Swapping side chains in a nanobody against a Bacillus DUF3846 protein

Target, a DUF3846 domain-containing protein from Bacillus: MWREQKMQGIDILVKENGSFKWKSNKVTSQDDIYKIVGVTQEHITLPHNIYLVVNDEAEKEPGNINLMMLWDDEPFSHHPVFGPVFLTGVTEAGQFISLTDFQKKWIARHLAHVALKNGMNVLAIDLRNGGAIA

Starting nanobody (VHH): EVQLVESGGGLVQAGGSLRLSCAASGFTFSIASLTWYRQAPGKEREWVAAINLGGIIRYADSVKGRFTISRDNSKNTVYLQMNSLKPEDTAVYYCNVAYVKYGRVIESYWGQGTQVTVSS

A model of the two together, with the target as the first chain:
């Protein structure tokens, strides 16, 4: 999925537990990716050639919810994501590439907040209505 | 071997209460989504209540405020407390245990069902 781009790097957005902000990051190697999500990676496909990359094993020993995914399908419309994650652009072949300004704007327009039962709020990526802004 | 055993169904008068239980065995992780479904004669199966990963609870509009789903992780058991029962709640109730990963059902197991009959 990722080829070596040590010279140029790619621009991604990283989110860690307890933060309501996505932080810009430039990754130049596989080691940079490993430090964020570990070696057992999965992705969630978003519109406009965007991947949300997650640690596939984080749900096995979950801590606090980092991010919520919202989609139309009940009863699974609210899906928690655990551990650090990042957003990246992707080619049709699945290679990670820098997020464009359009993709960053799309991401920003699809953020929401979800209140948990314990009174805490978490950031969500809102994909309801097929990812269209109402 | 995964097994799901529902219990607690029966005949009850309208306005009454029942508590359904679903005991799971052979399933070792608490990361599953636990959903009660029901199917009335001549109707499609519909979801009723779910407790998902991270403790996220969802209810169908038709039961919200009357039914309560809960889980006892020490017993690997999910419950459905059904209050203010109506004749239209009459159905076979099924327990579903599913491993759901990012919008996809990876594995799913069904119980045999328990009959709930609400007389007017």
């Amino acid at each position: 999925m990722w080829r070596e781009q040590k010279m140029q790097g790619i621009d991604i957005l990283v989110k860690e537990n307890g933060s309501f902000k996505w932080k810009s990051n430039k990754v130049t190697s596989q080691d940079d990716i490993y430090k964020i999500v570990g070696v057992t990676q999965e992705h969630i496909t978003l519109p406009h050639n965007i991947y949300l990359v997650v640690n596939d094993e984080a749900e096995k020993e979950p801590g606090n919810i980092n991010l919520m995914m919202l989609w139309d399908d009940e009863p699974f419309s609210h899906h928690p994501v655990f551990g650090p994650v990042f957003l990246t652009g992707v080619t049709e072949a699945g290679q990670f590439i820098s997020l464009t300004d359009f993709q960053k704007k799309w991401i920003a327009r699809h953020l929401a907040h979800v209140a948990l039962k314990n009174g805490m709020n978490v950031l969500a990526i809102d994909l309801r209505n097929g990812g269209a802004i109402a | 071997e995964v097994q799901l055993v529902e219990s607690g169904g029966g005949l009850v008068q309208a306005g009454g209460s029942l508590r359904l239980s679903c005991a799971a065995s052979g399933f070792t992780f608490s990361i599953a989504s636990l959903t009660w479904y029901r199917q009335a004669p001549g109707k499609e199966r519909e979801w009723v209540a779910a407790i998902n990963l991270g403790g996220i609870i969802r209810y169908a509009d038709s039961v919200k405020g009357r039914f309560t789903i809960s889980r006892d992780n020490s017993k690997n058991t999910v419950y459905l407390q059904m209050n203010s029962l109506k004749p239209e709640d009459t159905a076979v109730y099924y327990c579903n245990v599913a491993y759901v990963k990012y919008g996809r059902v990876i594995e799913s197991y069904w119980g045999q069902g328990t009959q709930v009959t609400v007389s007017s």

The binder meets a site built from target strands and loops, with Glu59 on an adjoining helix. Its CDR2 loop lies along the target stretch from Glu74 to Phe82, while CDR3 reaches target Ile44, Asp56, Glu59 and His79. Residues are numbered sequentially along each chain, not by an antibody scheme.

Every structure and outcome here comes from computation, not from an assay. Swaps are always in the binder, and each variant is compared with the parent sequence, the best design up to that point.

1. Problem: True or false: isoleucine 56 to proline is predicted to weaken binding. Solution: True, and by a wide margin. Ile56 in CDR2 rests against target Met68 and Pro80, whereas the variant cannot be placed reliably on the target. Proline probably shortens this hydrophobic reach and constrains the backbone.

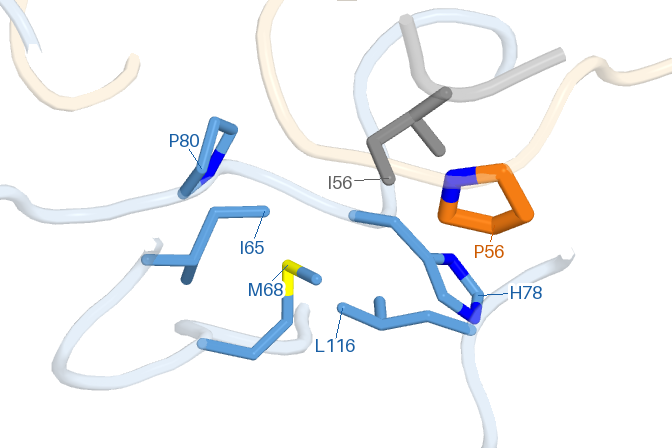
Isoleucine 56 to proline, overlaid on the parent's pose near target Met68 and Pro80, with the old side chain gray, the new one orange and target residues blue. The close-ups each come from a single predicted structure, whose polar contacts are dashed; the text counts only contacts that most of the models share.

2. Problem: With leucine 53 to tryptophan and tyrosine 99 to tryptophan, is the variant predicted to bind more tightly than its parent? Solution: No, much less tightly. Leu53 nestles against target Glu59, Pro80 and Phe82, and Tyr99 hydrogen-bonds to that same glutamate. The variant's position is uncertain. Two bulky rings may crowd this area, though neither is tested alone.

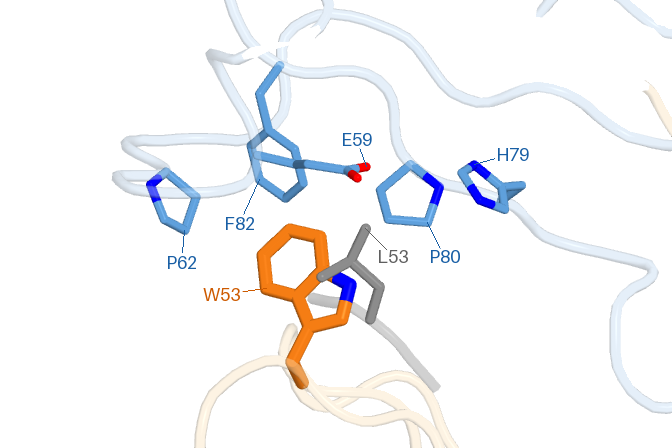
Leucine 53 to tryptophan, overlaid on the parent's pose beside target Glu59, Pro80 and Phe82.

3. Problem: How would predicted binding shift with serine 33 to proline, asparagine 52 to serine and valine 100 to proline? Solution: It would likely weaken greatly. Ser33 and Val100 touch target Phe76, and Asn52 hydrogen-bonds to the backbone of target Pro75. No dependable arrangement emerges, perhaps because all three swaps disturb the hold on one target loop.

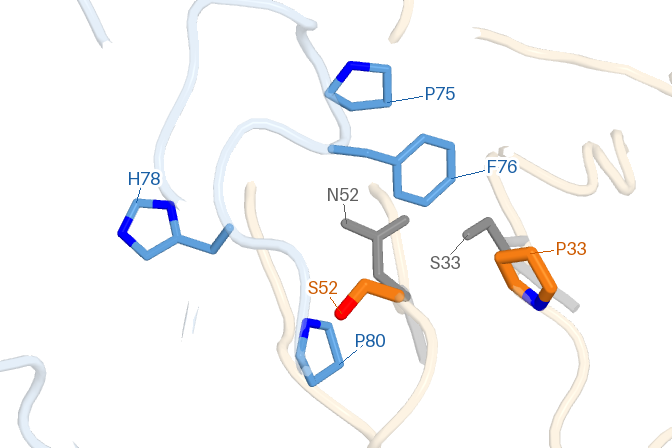
Asparagine 52 to serine and serine 33 to proline, near target Pro75 and Phe76.

4. Problem: Say we engineer in leucine 53 to arginine and tyrosine 102 to leucine. Is a gain, a loss or no real change predicted? Solution: A large loss. Arginine brings charge to a partly hydrophobic spot. Leucine removes a CDR3 ring that lies against target Ile44, Val54 and His79. Either could explain why the model finds no convincing fit.

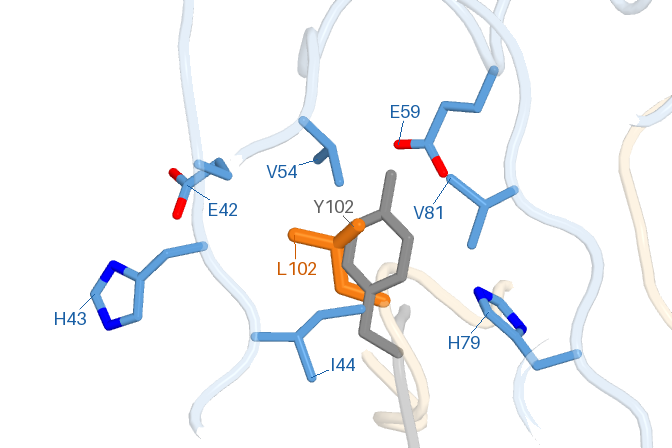
Tyrosine 102 to leucine, near target Ile44, Val54 and His79.

5. Problem: Is binding expected to be tighter or looser after glycine 55 to aspartate? Solution: Tighter. Gly55 in CDR2 only grazes target Lys117, and Asp55 makes no lasting contact, although neighboring Ile56 picks up target His78. The loop may settle differently, but the contacts do not really explain the gain. The parent sequence now carries Asp55.

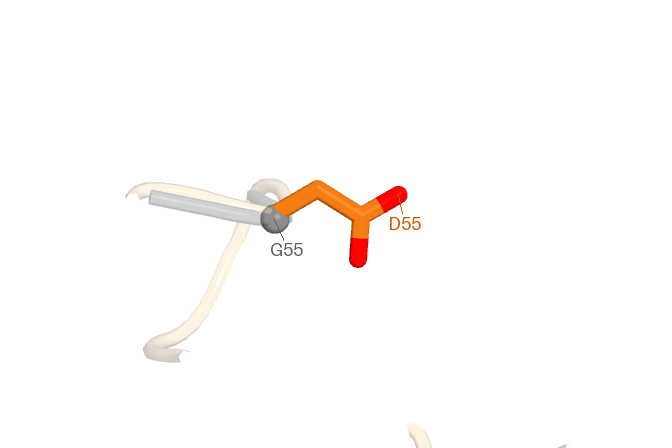
Glycine 55 to aspartate, with no target residue close enough to draw.

6. Problem: A supervisor asks for a check: do leucine 53 to phenylalanine, isoleucine 56 to methionine and arginine 104 to lysine make a better predicted binder? Solution: No, a far poorer one. In the parent, Leu53 and Ile56 flank target Pro80, and Arg104 touches target Ala134. Each swap keeps its broad chemical class, yet the binding mode becomes uncertain, suggesting that shape matters too.

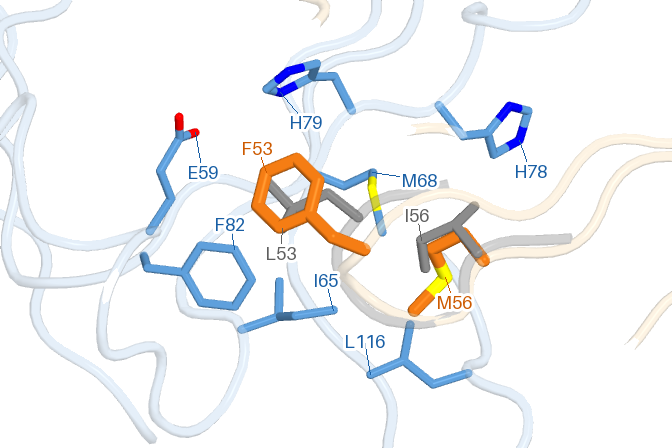
Isoleucine 56 to methionine and leucine 53 to phenylalanine, overlaid on the parent's pose near target Met68, His78 and Phe82.

7. Problem: True or false: lysine 101 to tyrosine is predicted to weaken binding. Solution: True, severely. Lys101 in CDR3 forms salt bridges with target Asp56 and Glu59, which neutral tyrosine cannot replace. This single swap leaves no trustworthy placement, so the acidic patch probably needs a positive partner.

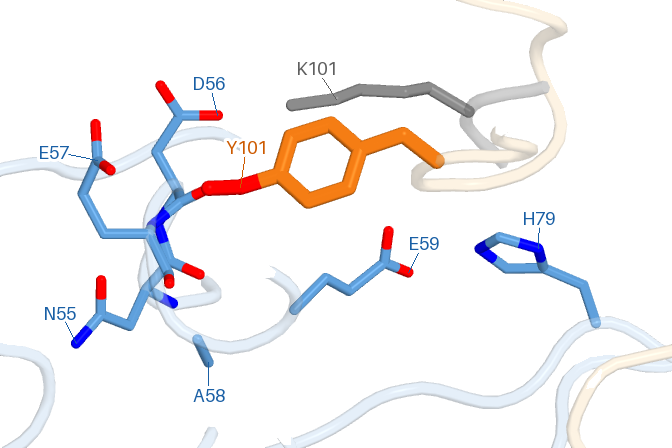
Lysine 101 to tyrosine, beside target Asp56 and Glu59.

8. Problem: Is the asparagine 52 to proline variant predicted to bind more tightly than its parent? Solution: No, far less tightly. Proline cannot donate the hydrogen bond that Asn52 gives to the backbone of target Pro75, and it may distort CDR2. The model cannot settle on a complex.

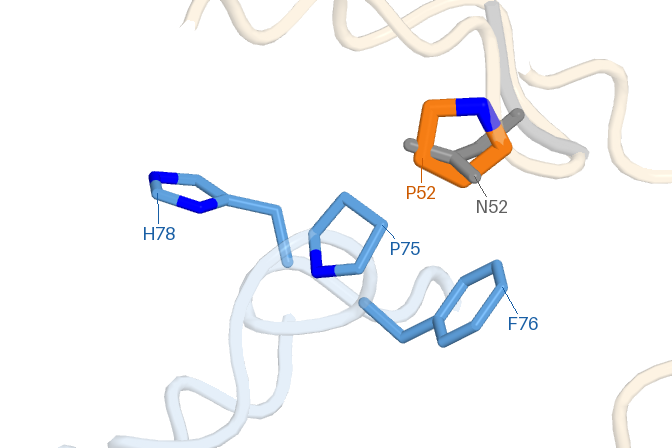
Asparagine 52 to proline, near target Pro75, Phe76 and His78.

9. Problem: How would predicted binding shift with serine 30 to arginine, tyrosine 99 to arginine and glycine 103 to arginine? Solution: It would probably strengthen. In this parent, the three old residues make little or no steady contact. Arg30 hydrogen-bonds to the backbone of target Lys60. Arg99 pairs with target Glu59, despite the like charge of Lys60 nearby. Arg103 lies against target Trp71 and pairs with target Asp73.

Elsewhere, binder Arg58 gains a hydrogen bond to target Ser77 and binder Arg104 a salt bridge to target Glu42, while Asn52 loses its hydrogen bond and Val105 leaves target Phe76. Positive charge plausibly suits this acidic surface, but no single arginine can take the credit. All three join the parent sequence.

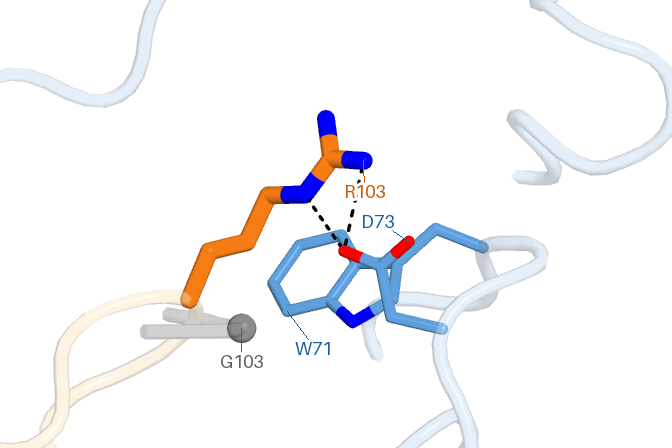
Glycine 103 to arginine, beside target Trp71 and Asp73.

10. Problem: Say we engineer asparagine 52 to proline into this new parent. Is a gain, a loss or no real change predicted? Solution: A large loss. Asn52 now rests on target Phe76, whereas Pro52 merely brushes target His78. Binder Ile56 leaves target Pro80, and binder Tyr102 trades packing on target His79 for Val81. With the Pro75 hydrogen bond already absent, loop distortion is the likelier explanation for both proline results here.

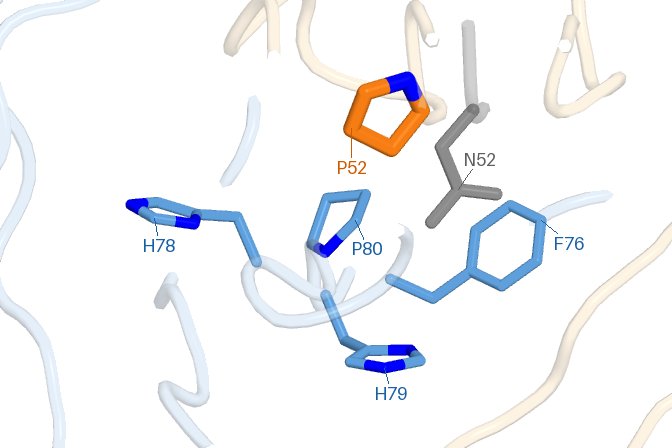
Asparagine 52 to proline, near target Phe76, His78 and Pro80.

11. Problem: Is binding expected to be tighter or looser after serine 33 to valine, leucine 53 to proline and tyrosine 102 to serine? Solution: Looser. Val33 keeps target Phe76, and Pro53 keeps target Phe82 but loses Glu59. Ser102 only skims the surface where tyrosine met target Ile44, Val54, Trp71 and His79. That lost packing may outweigh new contacts from binder Ile31 and Asn52, though the swaps are not separated.

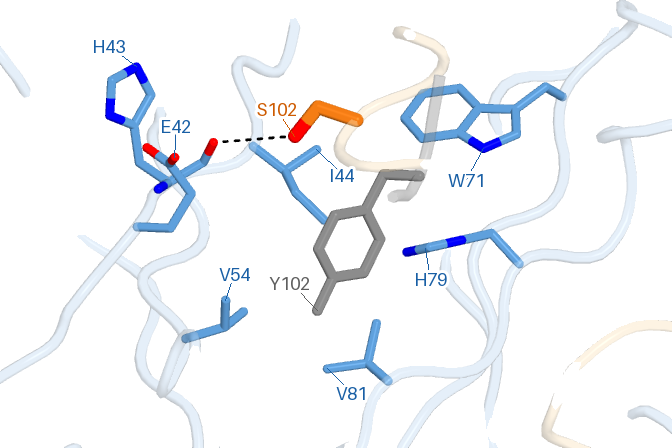
Tyrosine 102 to serine, near target Ile44, Val54, Trp71 and His79.

12. Problem: The supervisor wants a comparison: is the arginine 58 to tyrosine version a better predicted binder than its parent? Solution: No, it is poorer. Tyr58 in CDR2 lies against target Pro75, Phe76 and His78 and hydrogen-bonds to the His78 backbone. However, arginine's salt bridge to target Glu74 and hydrogen bond to Ser77 disappear, and binder Ile56 and Val100 also lose packing. The ring apparently cannot repay these losses.

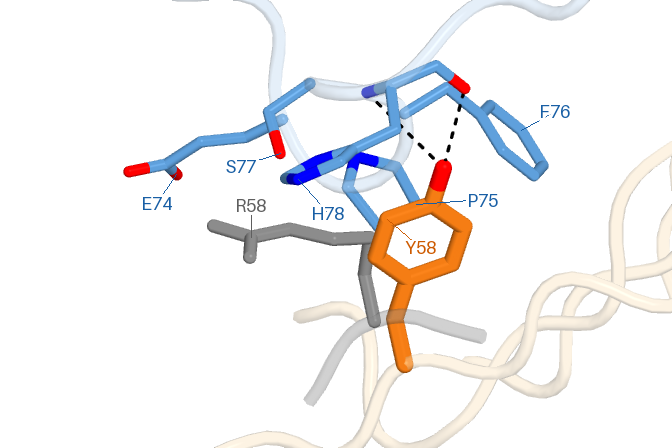
Arginine 58 to tyrosine, along target Glu74 to His78.

13. Problem: True or false: serine 33 to isoleucine, isoleucine 56 to methionine and lysine 101 to leucine together weaken predicted binding. Solution: True, greatly, and the variant has no reliable position. The first two swaps reshape contacts with target Phe76 and the patch around Met68. Leu101 cannot form the salt bridge to target Asp56. Variant 7 makes that lost charge a suspect, without clearing the other swaps.

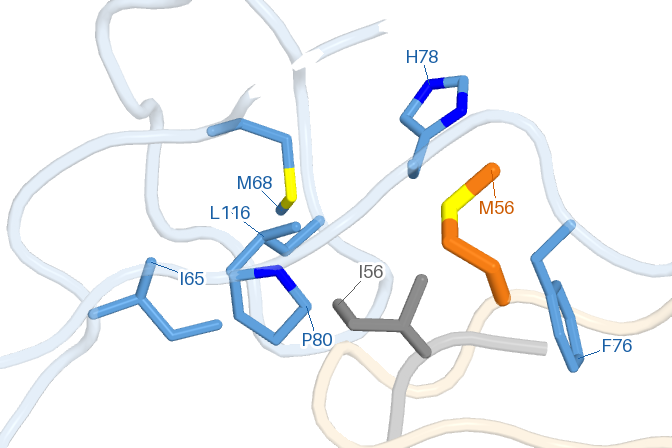
Isoleucine 56 to methionine, near target Ile65, Met68, His78 and Pro80.

14. Problem: Is the tyrosine 102 to leucine variant predicted to bind more tightly than its parent? Solution: No, less tightly. Leu102 keeps target Ile44 and adds Glu42, but loses Val54, Trp71 and His79, including the backbone hydrogen bond to the last. Hydrophobicity alone seems insufficient where a broad ring can span several target side chains.

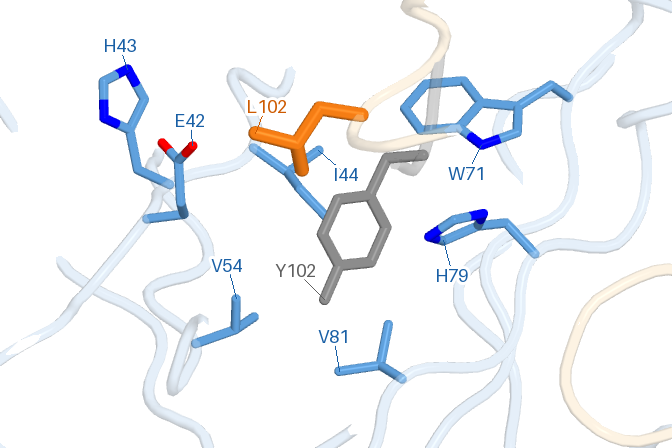
Tyrosine 102 to leucine, near target Glu42, Ile44, Trp71 and His79.

15. Problem: How would predicted binding shift with isoleucine 31 to tyrosine, leucine 53 to tyrosine and arginine 99 to lysine? Solution: It would likely weaken sharply. Tyr31 gains packing and a hydrogen bond with target Lys60, but Tyr53 and Lys99 both let go of target Glu59. Although binder Lys101 picks up that glutamate, binder Arg58 loses target Glu74 and His78, and Ile56 loses target Pro80. The swaps seem to unseat CDR2 collectively.

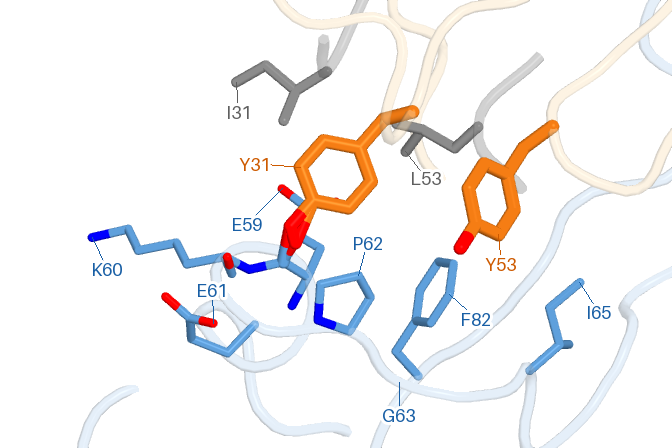
Leucine 53 to tyrosine and isoleucine 31 to tyrosine, near target Glu59, Lys60 and Phe82.

16. Problem: Say we engineer in threonine 28 to asparagine and tyrosine 102 to tryptophan. Is a gain, a loss or no real change predicted? Solution: A gain. Position 28 makes no stable contact before or after. Trp102 keeps target Ile44, Trp71 and His79 and adds Met69 and Leu127, while giving up Val54 and the backbone hydrogen bond. Binder Lys101 regains target Glu59, but Arg30 loses its bond to target Lys60 and Arg103 its bridge to target Asp73. The larger ring plausibly fills this hydrophobic surface better, though it is not tested alone. Both swaps join the parent sequence.

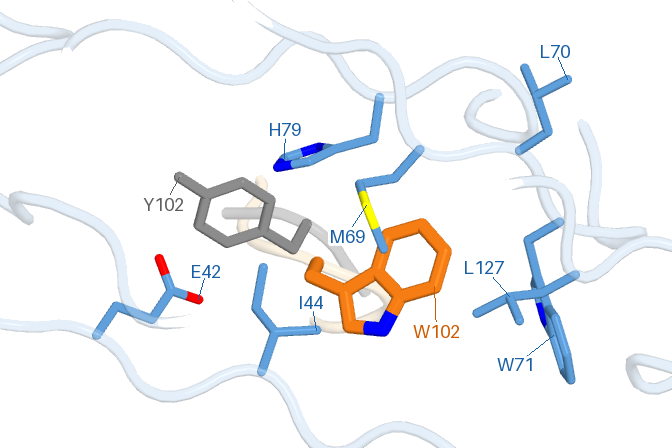
Tyrosine 102 to tryptophan, among target Ile44, Met69, Trp71, His79 and Leu127.

17. Problem: Is binding expected to be tighter or looser after threonine 35 to glutamate and arginine 104 to serine? Solution: Much looser, with no credible docking arrangement. Thr35 lightly touches target Pro75 and Phe76, so glutamate puts charge beside nonpolar rings. Serine cannot keep Arg104's salt bridge to target Glu42. Either could be responsible.

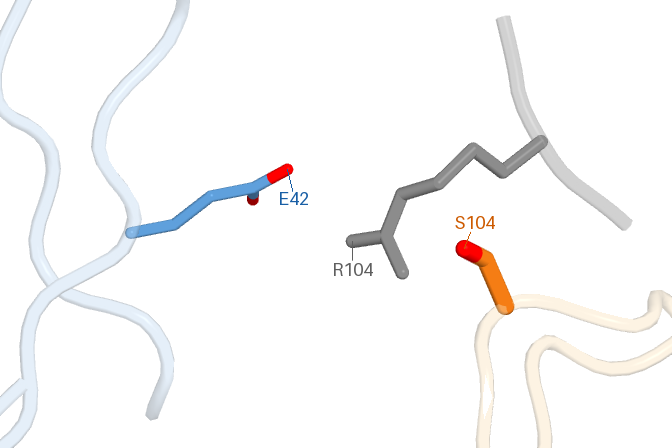
Arginine 104 to serine, overlaid on the parent's pose beside target Glu42.

The best design overall is variant 16, carrying Asn28, Arg30, Asp55, Arg99, Trp102 and Arg103. It is predicted to bind far better than the start, with a confidently modelled interface.

Final sequence: EVQLVESGGGLVQAGGSLRLSCAASGFNFRIASLTWYRQAPGKEREWVAAINLGDIIRYADSVKGRFTISRDNSKNTVYLQMNSLKPEDTAVYYCNVARVKWRRVIESYWGQGTQVTVSS

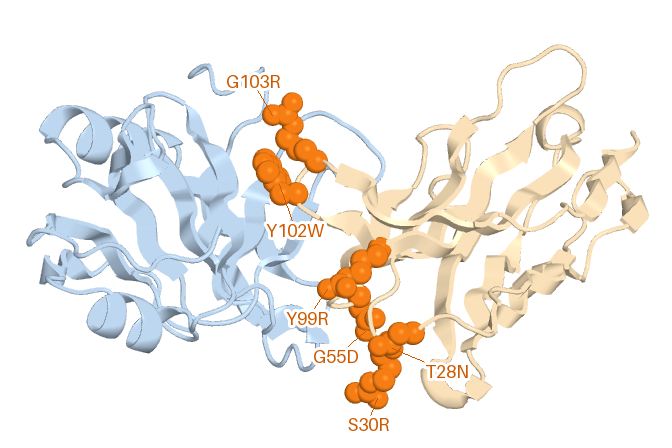
The whole final complex, with the target pale blue, the binder pale orange and side chains that differ from the start as orange spheres.

The predictions favor positive side chains facing the target's acids: binder Arg58 at Glu74, Lys101 at Asp56 and Glu59, Arg99 at Glu59, and Arg104 at Glu42. Single swaps support only the first two directly. They also favor a large aromatic at binder position 102, against target Ile44, Met69, Trp71 and His79, with Arg103 alongside. Binder Leu53 and Ile56 supply aliphatic packing around target Phe82, Met68 and Pro80, while compact Ser33, Asn52 and Val100 surround target Phe76. Aspartate is favored at binder position 55 for reasons that remain unclear.

The predictions argue against proline at binder positions 52 and 56, neutral replacements at 58 and 101, and a smaller side chain at 102. Every variant that replaces Leu53 also fares worse, although each carries other swaps.